User: The target is a bacterial resolvase/invertase-type recombinase catalytic domain-containing protein.

Target sequence: MKKIGYIKASLKEEVEEQSESLIAAGCSKIYVEPVNNFNFQNKVKLAQVIEILKSKDTLAVTRLSILSSSVQTLLELMFTLEEKEIILEATKQQYISSNSYNLDELLFFLSEFIEDIRVEKQAAGIQKAKDECRRLGRPPKLSHKEVLKAIELKQNNTSQQVANRFGVGRSTLYRHIAKYKEAS

Starting minibinder: SLFFDFQSLPEMLARAKSPHMEATVAMAMLLTLQQMKEAKKRGEPVSIKDIKISERQFLEALKKYEEKQAQ

Predicted starting complex, target first:
């Protein structure tokens, strides 16, 4: 019987902090979900981990909110793990699915999950508003048309030459081009 | 058990418009999970599709949730 840890970066808890908790809980191996803003297939690593776990193995996370951003998806996962006889552990919540819990304890774990999701979404929304406020509070250094022209000019010029043409630094040029490609 | 079965709960959760309704449906799903676990302990065959939650169990869970929120 083995215990496998799963980590996903969150605004509340850094990867290193999660790793320390999972090692202390006795995880023999820890998998980290890669963050990719361009890829919307979240939790590909989690799905792979669940496929390699066997009956009576343990999947460990620090908090249930690492597994899901919605109550529905969490509960569907919990039913899947129970059908496979995989034990689920949330180390910082002191939850172990093989334990018997009364209704009050189950309500407490659900309440913690709902609050964790709420806090994470609020923190993400605050960070997004700050980033948008920073952009809206300053004009962009390159307009959309200037970014398109910069991309065209890079075909025949160095990045430094193009940056000089628009009166910006190279890092500013790269940031605007990357933002344009991400948006399209 | 005639009021809530597992097959209807995911749809009800997806349609929940308030934190109270979401928590209520989630409690029903957790009670279903617990019933499945208890049946396994008794050595009984378990089909998640056959598990039903009585209205009394659901209302009891909802009352306890509301009491915790008031604290």
């Amino acid at each position: 019987m083995k215990k496998i840890g799963y980590i996903k970066a969150s605004l509340k808890e850094e990867v290193e902090e999660q790793s320390e908790s999972l090692i202390a809980a006795g995880c023999s191996k820890i998998y980290v979900e890669p963050v990719n803003n361009f890829n919307f297939q979240n939790k590909v690593k989690l799905a792979q981990v669940i496929e390699i776990l066997k009956s009576k193995d343990t999947l460990a996370v620090t908090r249930l909110s690492i597994l899901s951003s919605s109550v529905q998806t969490l509960l569907e996962l919990m039913f899947t793990l129970e059908e496979k006889e995989i034990i689920l552990e949330a180390t910082k919540q002191q939850y172990i699915s093989s334990n018997s819990y009364n209704l009050d304890e189950l309500l407490f774990f659900l309440s913690e999950f709902i609050e964790d999701i709420r806090v994470e979404k609020q923190a993400a929304g605050i960070q997004k508003a700050k980033d948008e406020c920073r952009r809206l509070g300053r004009p962009p250094k390159l307009s959309h048309k200037e970014v398109l022209k910069a991309i065209e000019l890079k075909q025949n010029n160095t990045s430094q030459q193009v940056a000089n043409r628009f009166g910006v630094g190279r890092s500013t040029l790269y940031r605007h081009i990357a933002k344009y490609k991400e948006a399209s | 058990s005639l009021f809530f079965d597992f097959q209807s709960l995911p749809e009800m959760l997806a349609r929940a418009k308030s934190p109270h309704m979401e928590a209520t449906v989630a409690m029903a799903m957790l009670l279903t999970l617990q019933q499945m676990k208890e049946a396994k302990k008794r050595g009984e065959p378990v089909s998640i599709k056959d598990i039903k939650i009585s209205e009394r169990q659901f209302l009891e869970a909802l009352k306890k949730y509301e009491e915790k929120q008031a604290q």

Advisor: All structures here, and all verdicts on whether binding rises, falls or holds, are computed rather than measured.

User: What is the expected outcome of A26V/L30V/K37M, relative to the starting design?

Advisor: Binding is likely impaired. In the binder's second helix, A26 rests on target L110, L30 packs against target L75 and L110, and K37 hydrogen-bonds to the backbone of target S97. The variant has no reliable pose. Valine is less suited to a helix and methionine cannot donate that bond, so any of these changes could contribute.

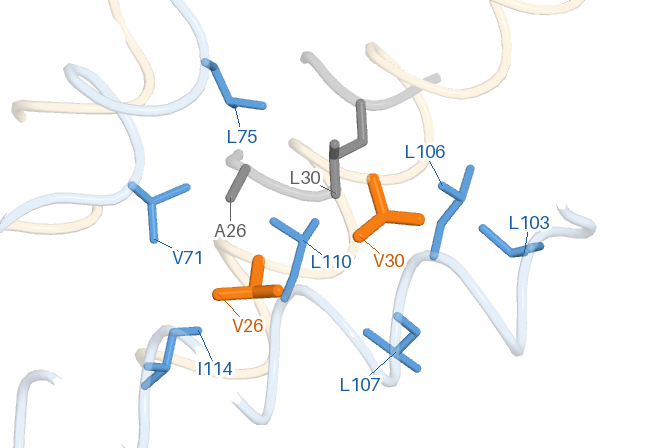
Binder L30V and A26V near target L75 and L110, with old side chains gray, new ones orange and target residues blue. In every panel, a dashed line is a polar contact in that particular model; some don't hold up in repeat predictions, and the text doesn't count them.

User: Does E22P/L33I improve binding?

Advisor: No, it is predicted to make binding worse. Binder E22 only grazes target V71, while L33 lies against target M78, F79 and E82. The variant cannot be placed with confidence. Proline may disturb the second helix, and isoleucine, which branches close to the backbone, may fit the leucine's site poorly.

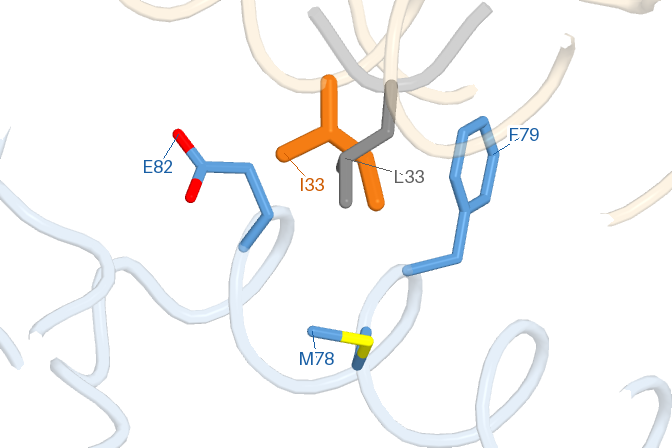
Binder L33I with target M78, F79 and E82.

User: Does L30Q/Q34V leave binding intact?

Advisor: No, predicted binding falls, and the pose is uncertain. Glutamine puts a polar amide where binder L30 meets the target's leucines, and valine shortens binder Q34, which reaches target L106. Either could loosen the fit.

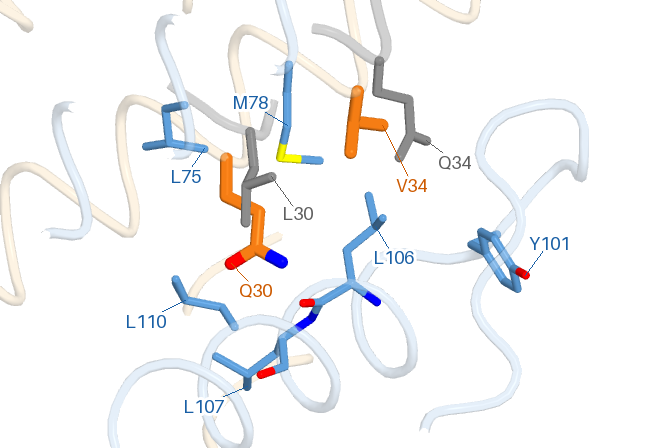
Binder L30Q and Q34V laid onto the earlier pose, near target L75, L106 and L110.

User: Does L30G/K37I improve complementarity with the target?

Advisor: No, modelled binding worsens, with no dependable pose. Glycine removes the binder side chain covering target L75 and L110 and makes the helix more flexible. Isoleucine gives up binder K37's hydrogen bond to target S97.

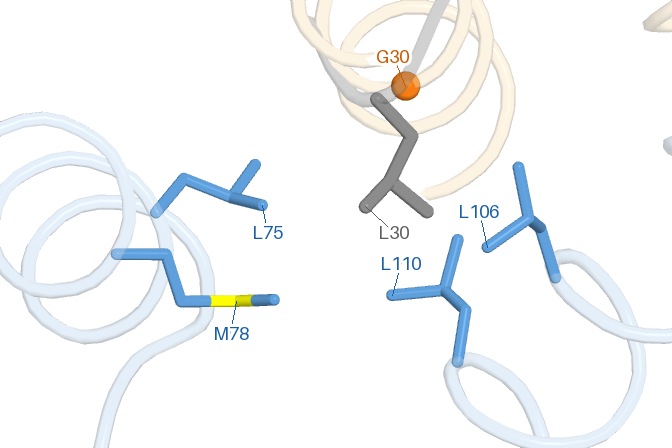
Binder L30G laid onto the earlier pose, with target L75, M78, L106 and L110.

User: What is expected of P10G/L33N?

Advisor: Binding is likely weaker, and no clear pose emerges. P10, in the binder's first helix, just brushes target Q72 and E76, so it has little contact to lose. I suspect the short, polar asparagine at binder position 33, beside target M78 and F79, though this step cannot separate the two.

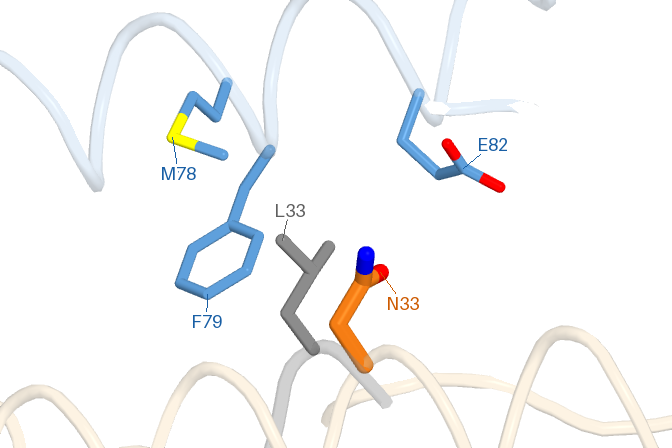
Binder L33N with target M78, F79 and E82.

User: Does P10W/K41R improve binding?

Advisor: Yes, the predicted gain is large, and this becomes the working design. Where proline hardly reaches the target, binder W10 spreads its ring over target Q72, L75 and E76. Binder R41 loses the lysine's hydrogen bond to target S100 and only skims S98 and S100. Elsewhere, binder L30 gains packing with target M78, and binder K64 with target D104. The surface covered by tryptophan is the likeliest explanation, although the substitutions arrive together.

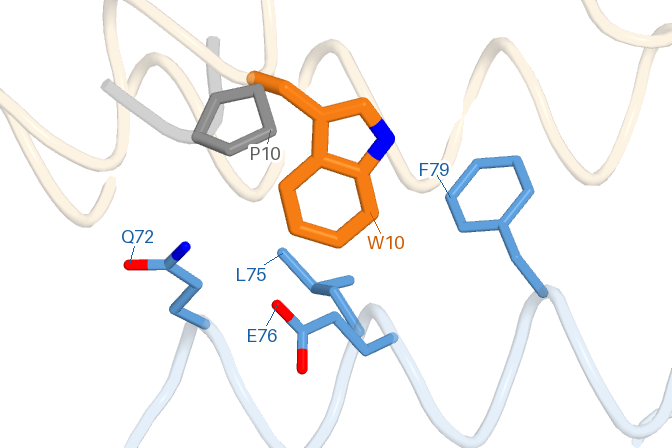
Binder P10W with target Q72, L75, E76 and F79.

User: Does L13Y/A14I/L31F leave binding intact?

Advisor: No, it is predicted to impair binding severely. Binder L13 packs against target Q72, binder A14 sits at the edge of that same residue, and binder L31 meets target L103. All three replacements are bulkier, so crowding is plausible, but there is no trustworthy pose to locate a clash.

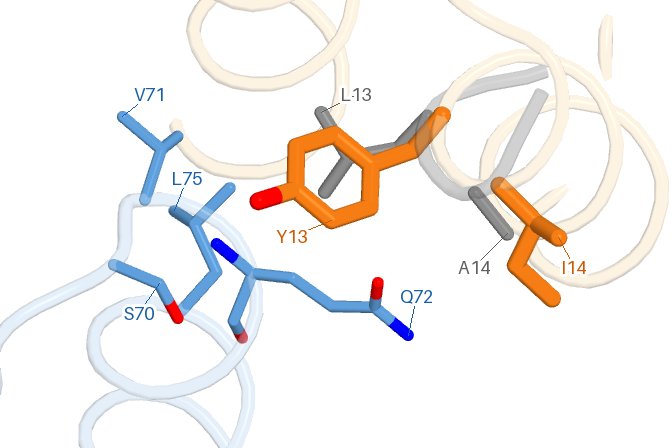
Binder L13Y and A14I laid onto the earlier pose, near target V71, Q72 and L75.

User: Does A14S/L31A improve complementarity?

Advisor: No, computed binding worsens. Binder S14 grazes target Q72 just as alanine does. Binder A31, however, trades the leucine's packing on target L103 for glancing contact with L103 and L106, and neighbouring binder T32 loses target F79. Position 31 appears to need more reach.

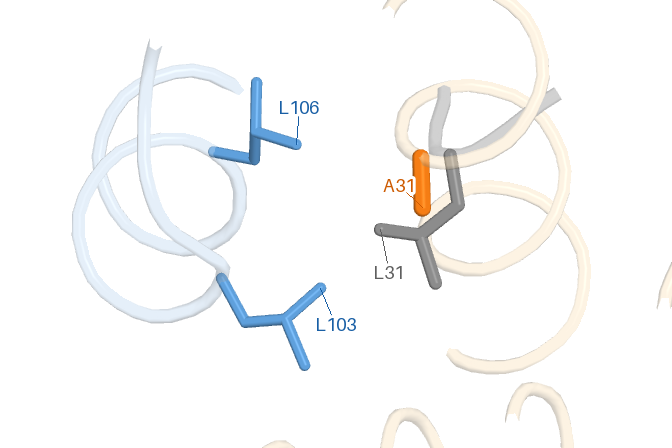
Binder L31A with target L103 and L106.

User: How is L33V/K37Y expected to compare with the working design?

Advisor: It is likely much worse, and its placement is unresolved. Binder K37 now lies along target E82 and S97 and hydrogen-bonds to the backbone of S97 and N99. A rigid tyrosine may be unable to reach that loop in the same way, while valine at binder position 33 offers less surface to target M78 and F79.

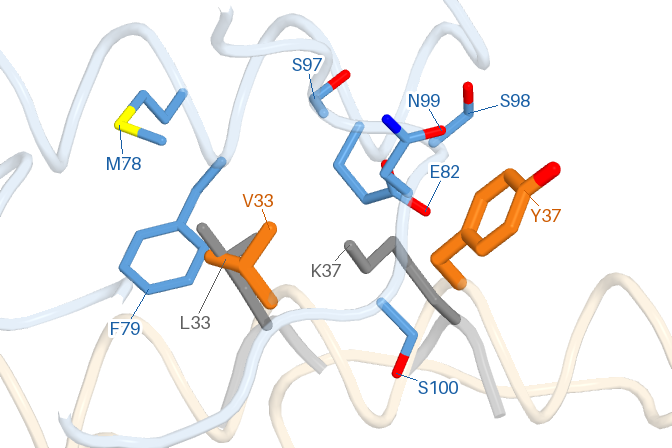
Binder K37Y and L33V with target M78, F79, E82 and the S97 to S100 loop.

User: Does A14Y/E22M/K64F improve binding?

Advisor: No, it is roughly neutral in the predictions, so the working design stays. Binder Y14 packs on target Q72 and hydrogen-bonds to E76, but binder W10 loses Q72. Binder M22 keeps the contact with target V71. In the third helix, binder F64 adds target L107 but forfeits the salt bridge to target D104, which binder K68 takes up. The gains and losses may cancel.

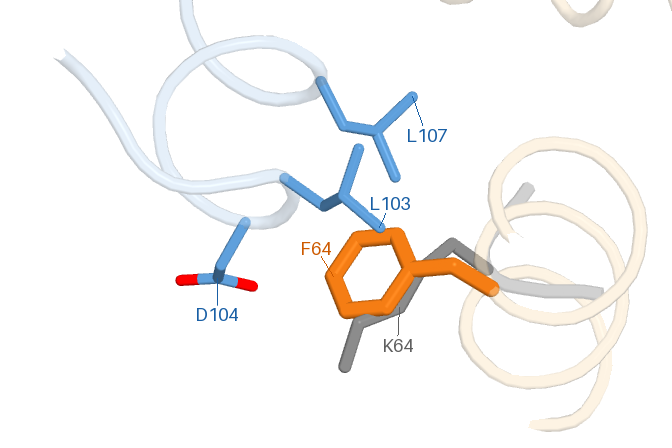
Binder K64F with target L103, D104 and L107.

User: Does Q34E/K40R leave binding intact?

Advisor: Yes, and predicted binding improves, so both substitutions join the working design. Binder E34 keeps the glutamine's packing and backbone hydrogen bond with target Y101 and adds contact with L106. Binder R40 keeps the lysine's backbone bond and salt bridge with target E82 and also pairs with E85, plausibly because its broad charged group can span both acids. Binder R41 also gains a bond to the backbone of target N99.

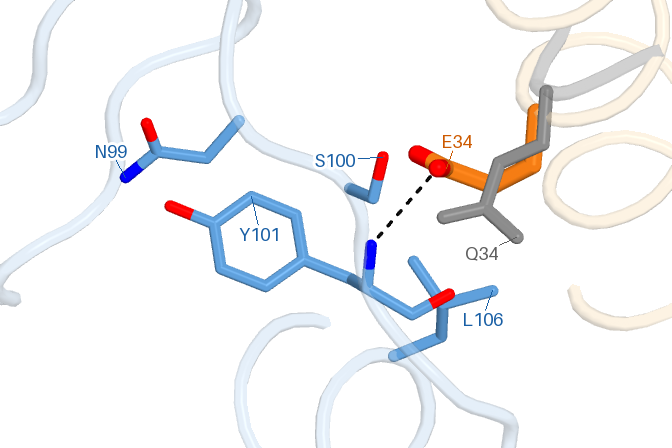
Binder Q34E with target N99, S100, Y101 and L106.

User: Does E22F/M29L/K63R improve complementarity?

Advisor: Yes, modelled binding improves, and all three are carried forward. Binder F22 still meets target V71, now with a nonpolar ring, and binder L29 covers target L75 and F79 as methionine does. Binder position 63 has no lasting target contact either way. Binder W10 gains target F79 and binder E60 gains target L103, while binder M27 loses target L106 and L110. A snugger hydrophobic fit is possible, but the contacts do not single out a cause.

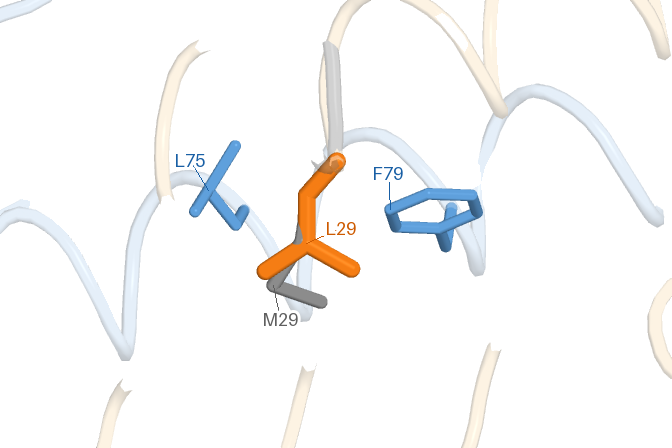
Binder M29L with target L75 and F79.

User: What is the expected outcome of A23V/L30E?

Advisor: Binding is likely far weaker, with no convincing pose. Binder A23 is only marginally in touch with target L110, but L30 nestles among target L75, M78 and L106. Burying a negative charge there would be costly, which makes glutamate the stronger suspect.

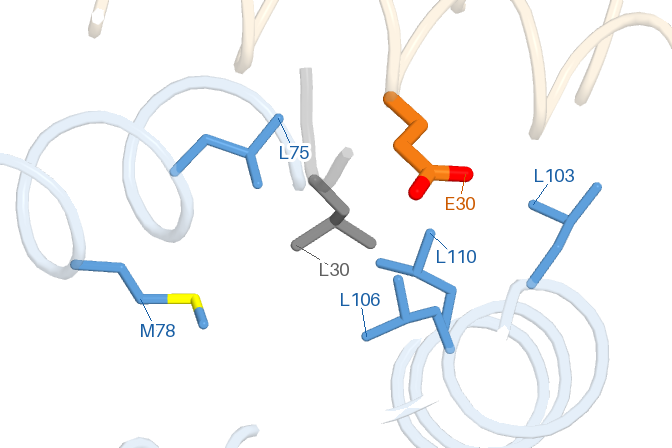
Binder L30E with target L75, M78, L103, L106 and L110.

User: Does F6L/L29M improve binding?

Advisor: No, it is predicted to make binding worse. Binder L6 still touches target F79, though without an aromatic ring, and binder M29 still covers target L75 and F79. Binder W10 loses F79, while binder M27 regains target L106 and L110. This reverses shifts that accompany M29L, hinting that position 29 affects how the binder sits, but the smaller residue at 6 could also explain the drop.

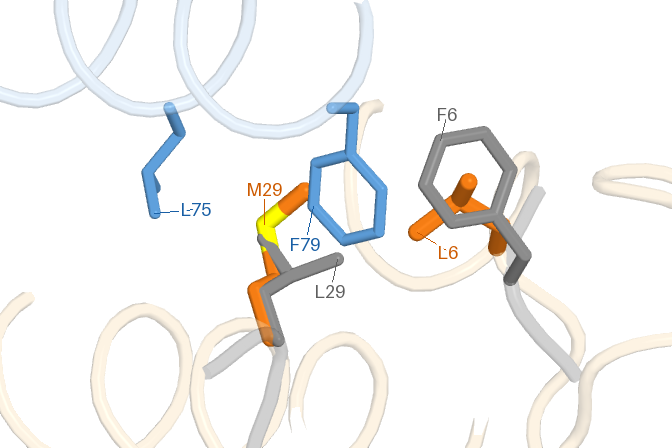
Binder L29M and F6L with target L75 and F79.

User: Does E34Q/S47E/K64R leave binding intact?

Advisor: No, computed binding declines. Binder Q34 keeps its bond to target Y101 but packs on S100 in place of L106. Binder R64 retains the salt bridge to target D104 with less packing, and binder loop position 47 has no regular target contact before or after. Binder T32 loses target F79, and binder E38 replaces R41 in bonding to target S100. The result is consistent with a preference for glutamate at 34, without isolating it.

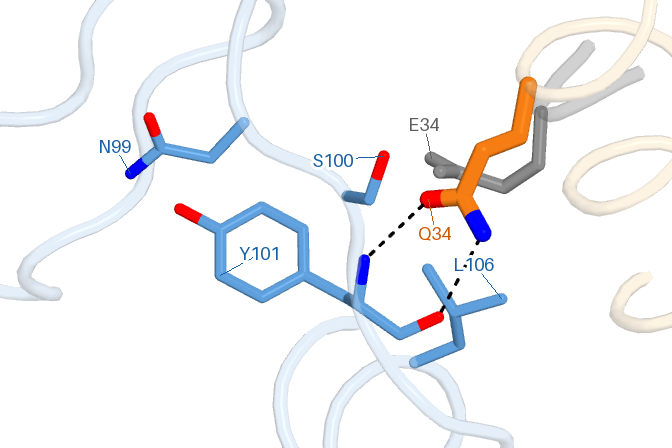
Binder E34Q with target N99, S100, Y101 and L106.

User: Does L31V/K68S improve complementarity?

Advisor: No, predicted binding worsens. Both side chains get shorter: binder V31 and S68 only brush target L103 and L107, respectively, where leucine and lysine pack against them. Binder W10 also loses target F79. As with L31A, the binder seems to fall short of this target helix.

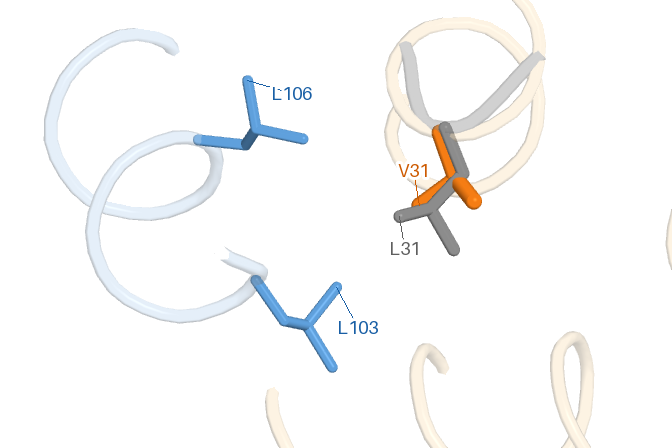
Binder L31V with target L103 and L106.

User: What is expected of R40E/R41Q?

Advisor: Binding is likely greatly impaired. Binder R40 pairs with target E82 and packs on E85, while binder R41 hydrogen-bonds to target S98, N99 and S100. The variant takes a different pose, in which neither new residue keeps a stable contact. Glutamate at 40 would face the target's acids in the old pose, so repulsion probably adds to the loss of those bonds.

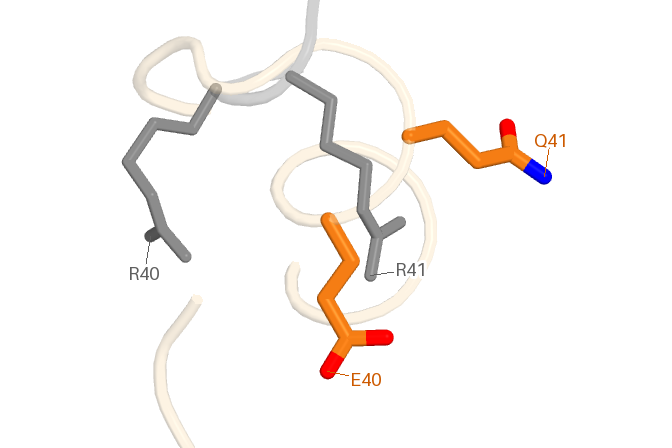
Binder R40E and R41Q, with the old binder laid onto the new pose and no target residue close enough to be drawn.

User: Does A26D/L33S improve binding?

Advisor: No, it is predicted to make binding much worse, leaving no credible pose. Aspartate puts a charge where binder A26 meets target L110, and serine removes most of binder L33's nonpolar surface beside target M78 and F79. Both plausibly undermine the hydrophobic centre of the interface.

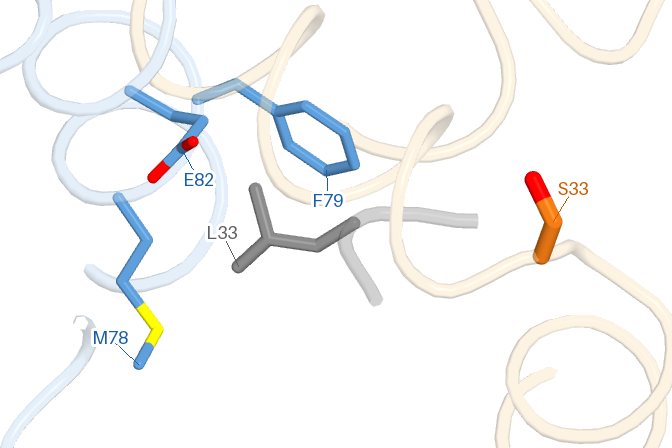
Binder L33S laid onto the earlier pose, with target M78, F79 and E82.

User: Which design is best overall?

Advisor: The working design, carrying P10W/E22F/M29L/Q34E/K40R/K41R/K63R. It is predicted to bind far better than the start, with a confidently modelled interface.

Final sequence: SLFFDFQSLWEMLARAKSPHMFATVAMALLLTLEQMKEARRRGEPVSIKDIKISERQFLEALRKYEEKQAQ

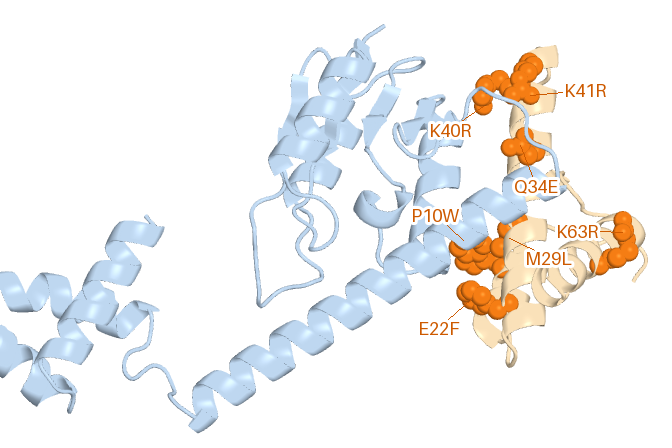
The final complex, with the target pale blue, the binder pale orange and side chains that differ from the start as orange spheres.

User: What does this target want from a binder?

Advisor: The predictions favor nonpolar cover for two target helices, one bearing L75, M78 and F79, the other L103, L106, L107 and L110. Binder leucines at 29, 30, 31 and 33 supply much of it, alongside a small A26. The aromatic residues F6, W10 and F22 extend that cover, with W10 part of the largest predicted gain.

Around this centre, they favor long, positive binder side chains: R40 at target E82 and E85, and K37 and R41 at the target's S97 to S100 loop. Binder E34 bonds to the backbone of target Y101. Binder K64 pairs with target D104, though that position seems more tolerant.

They disfavor shortening binder L30, L31 or L33, making 30 or 33 polar, putting acids at 26 or 40, and enlarging 13, 14 and 31 together. Every step changes several residues, so these preferences are inferences, best supported at 30 and 33, where every variant that replaces the leucine is predicted to bind worse.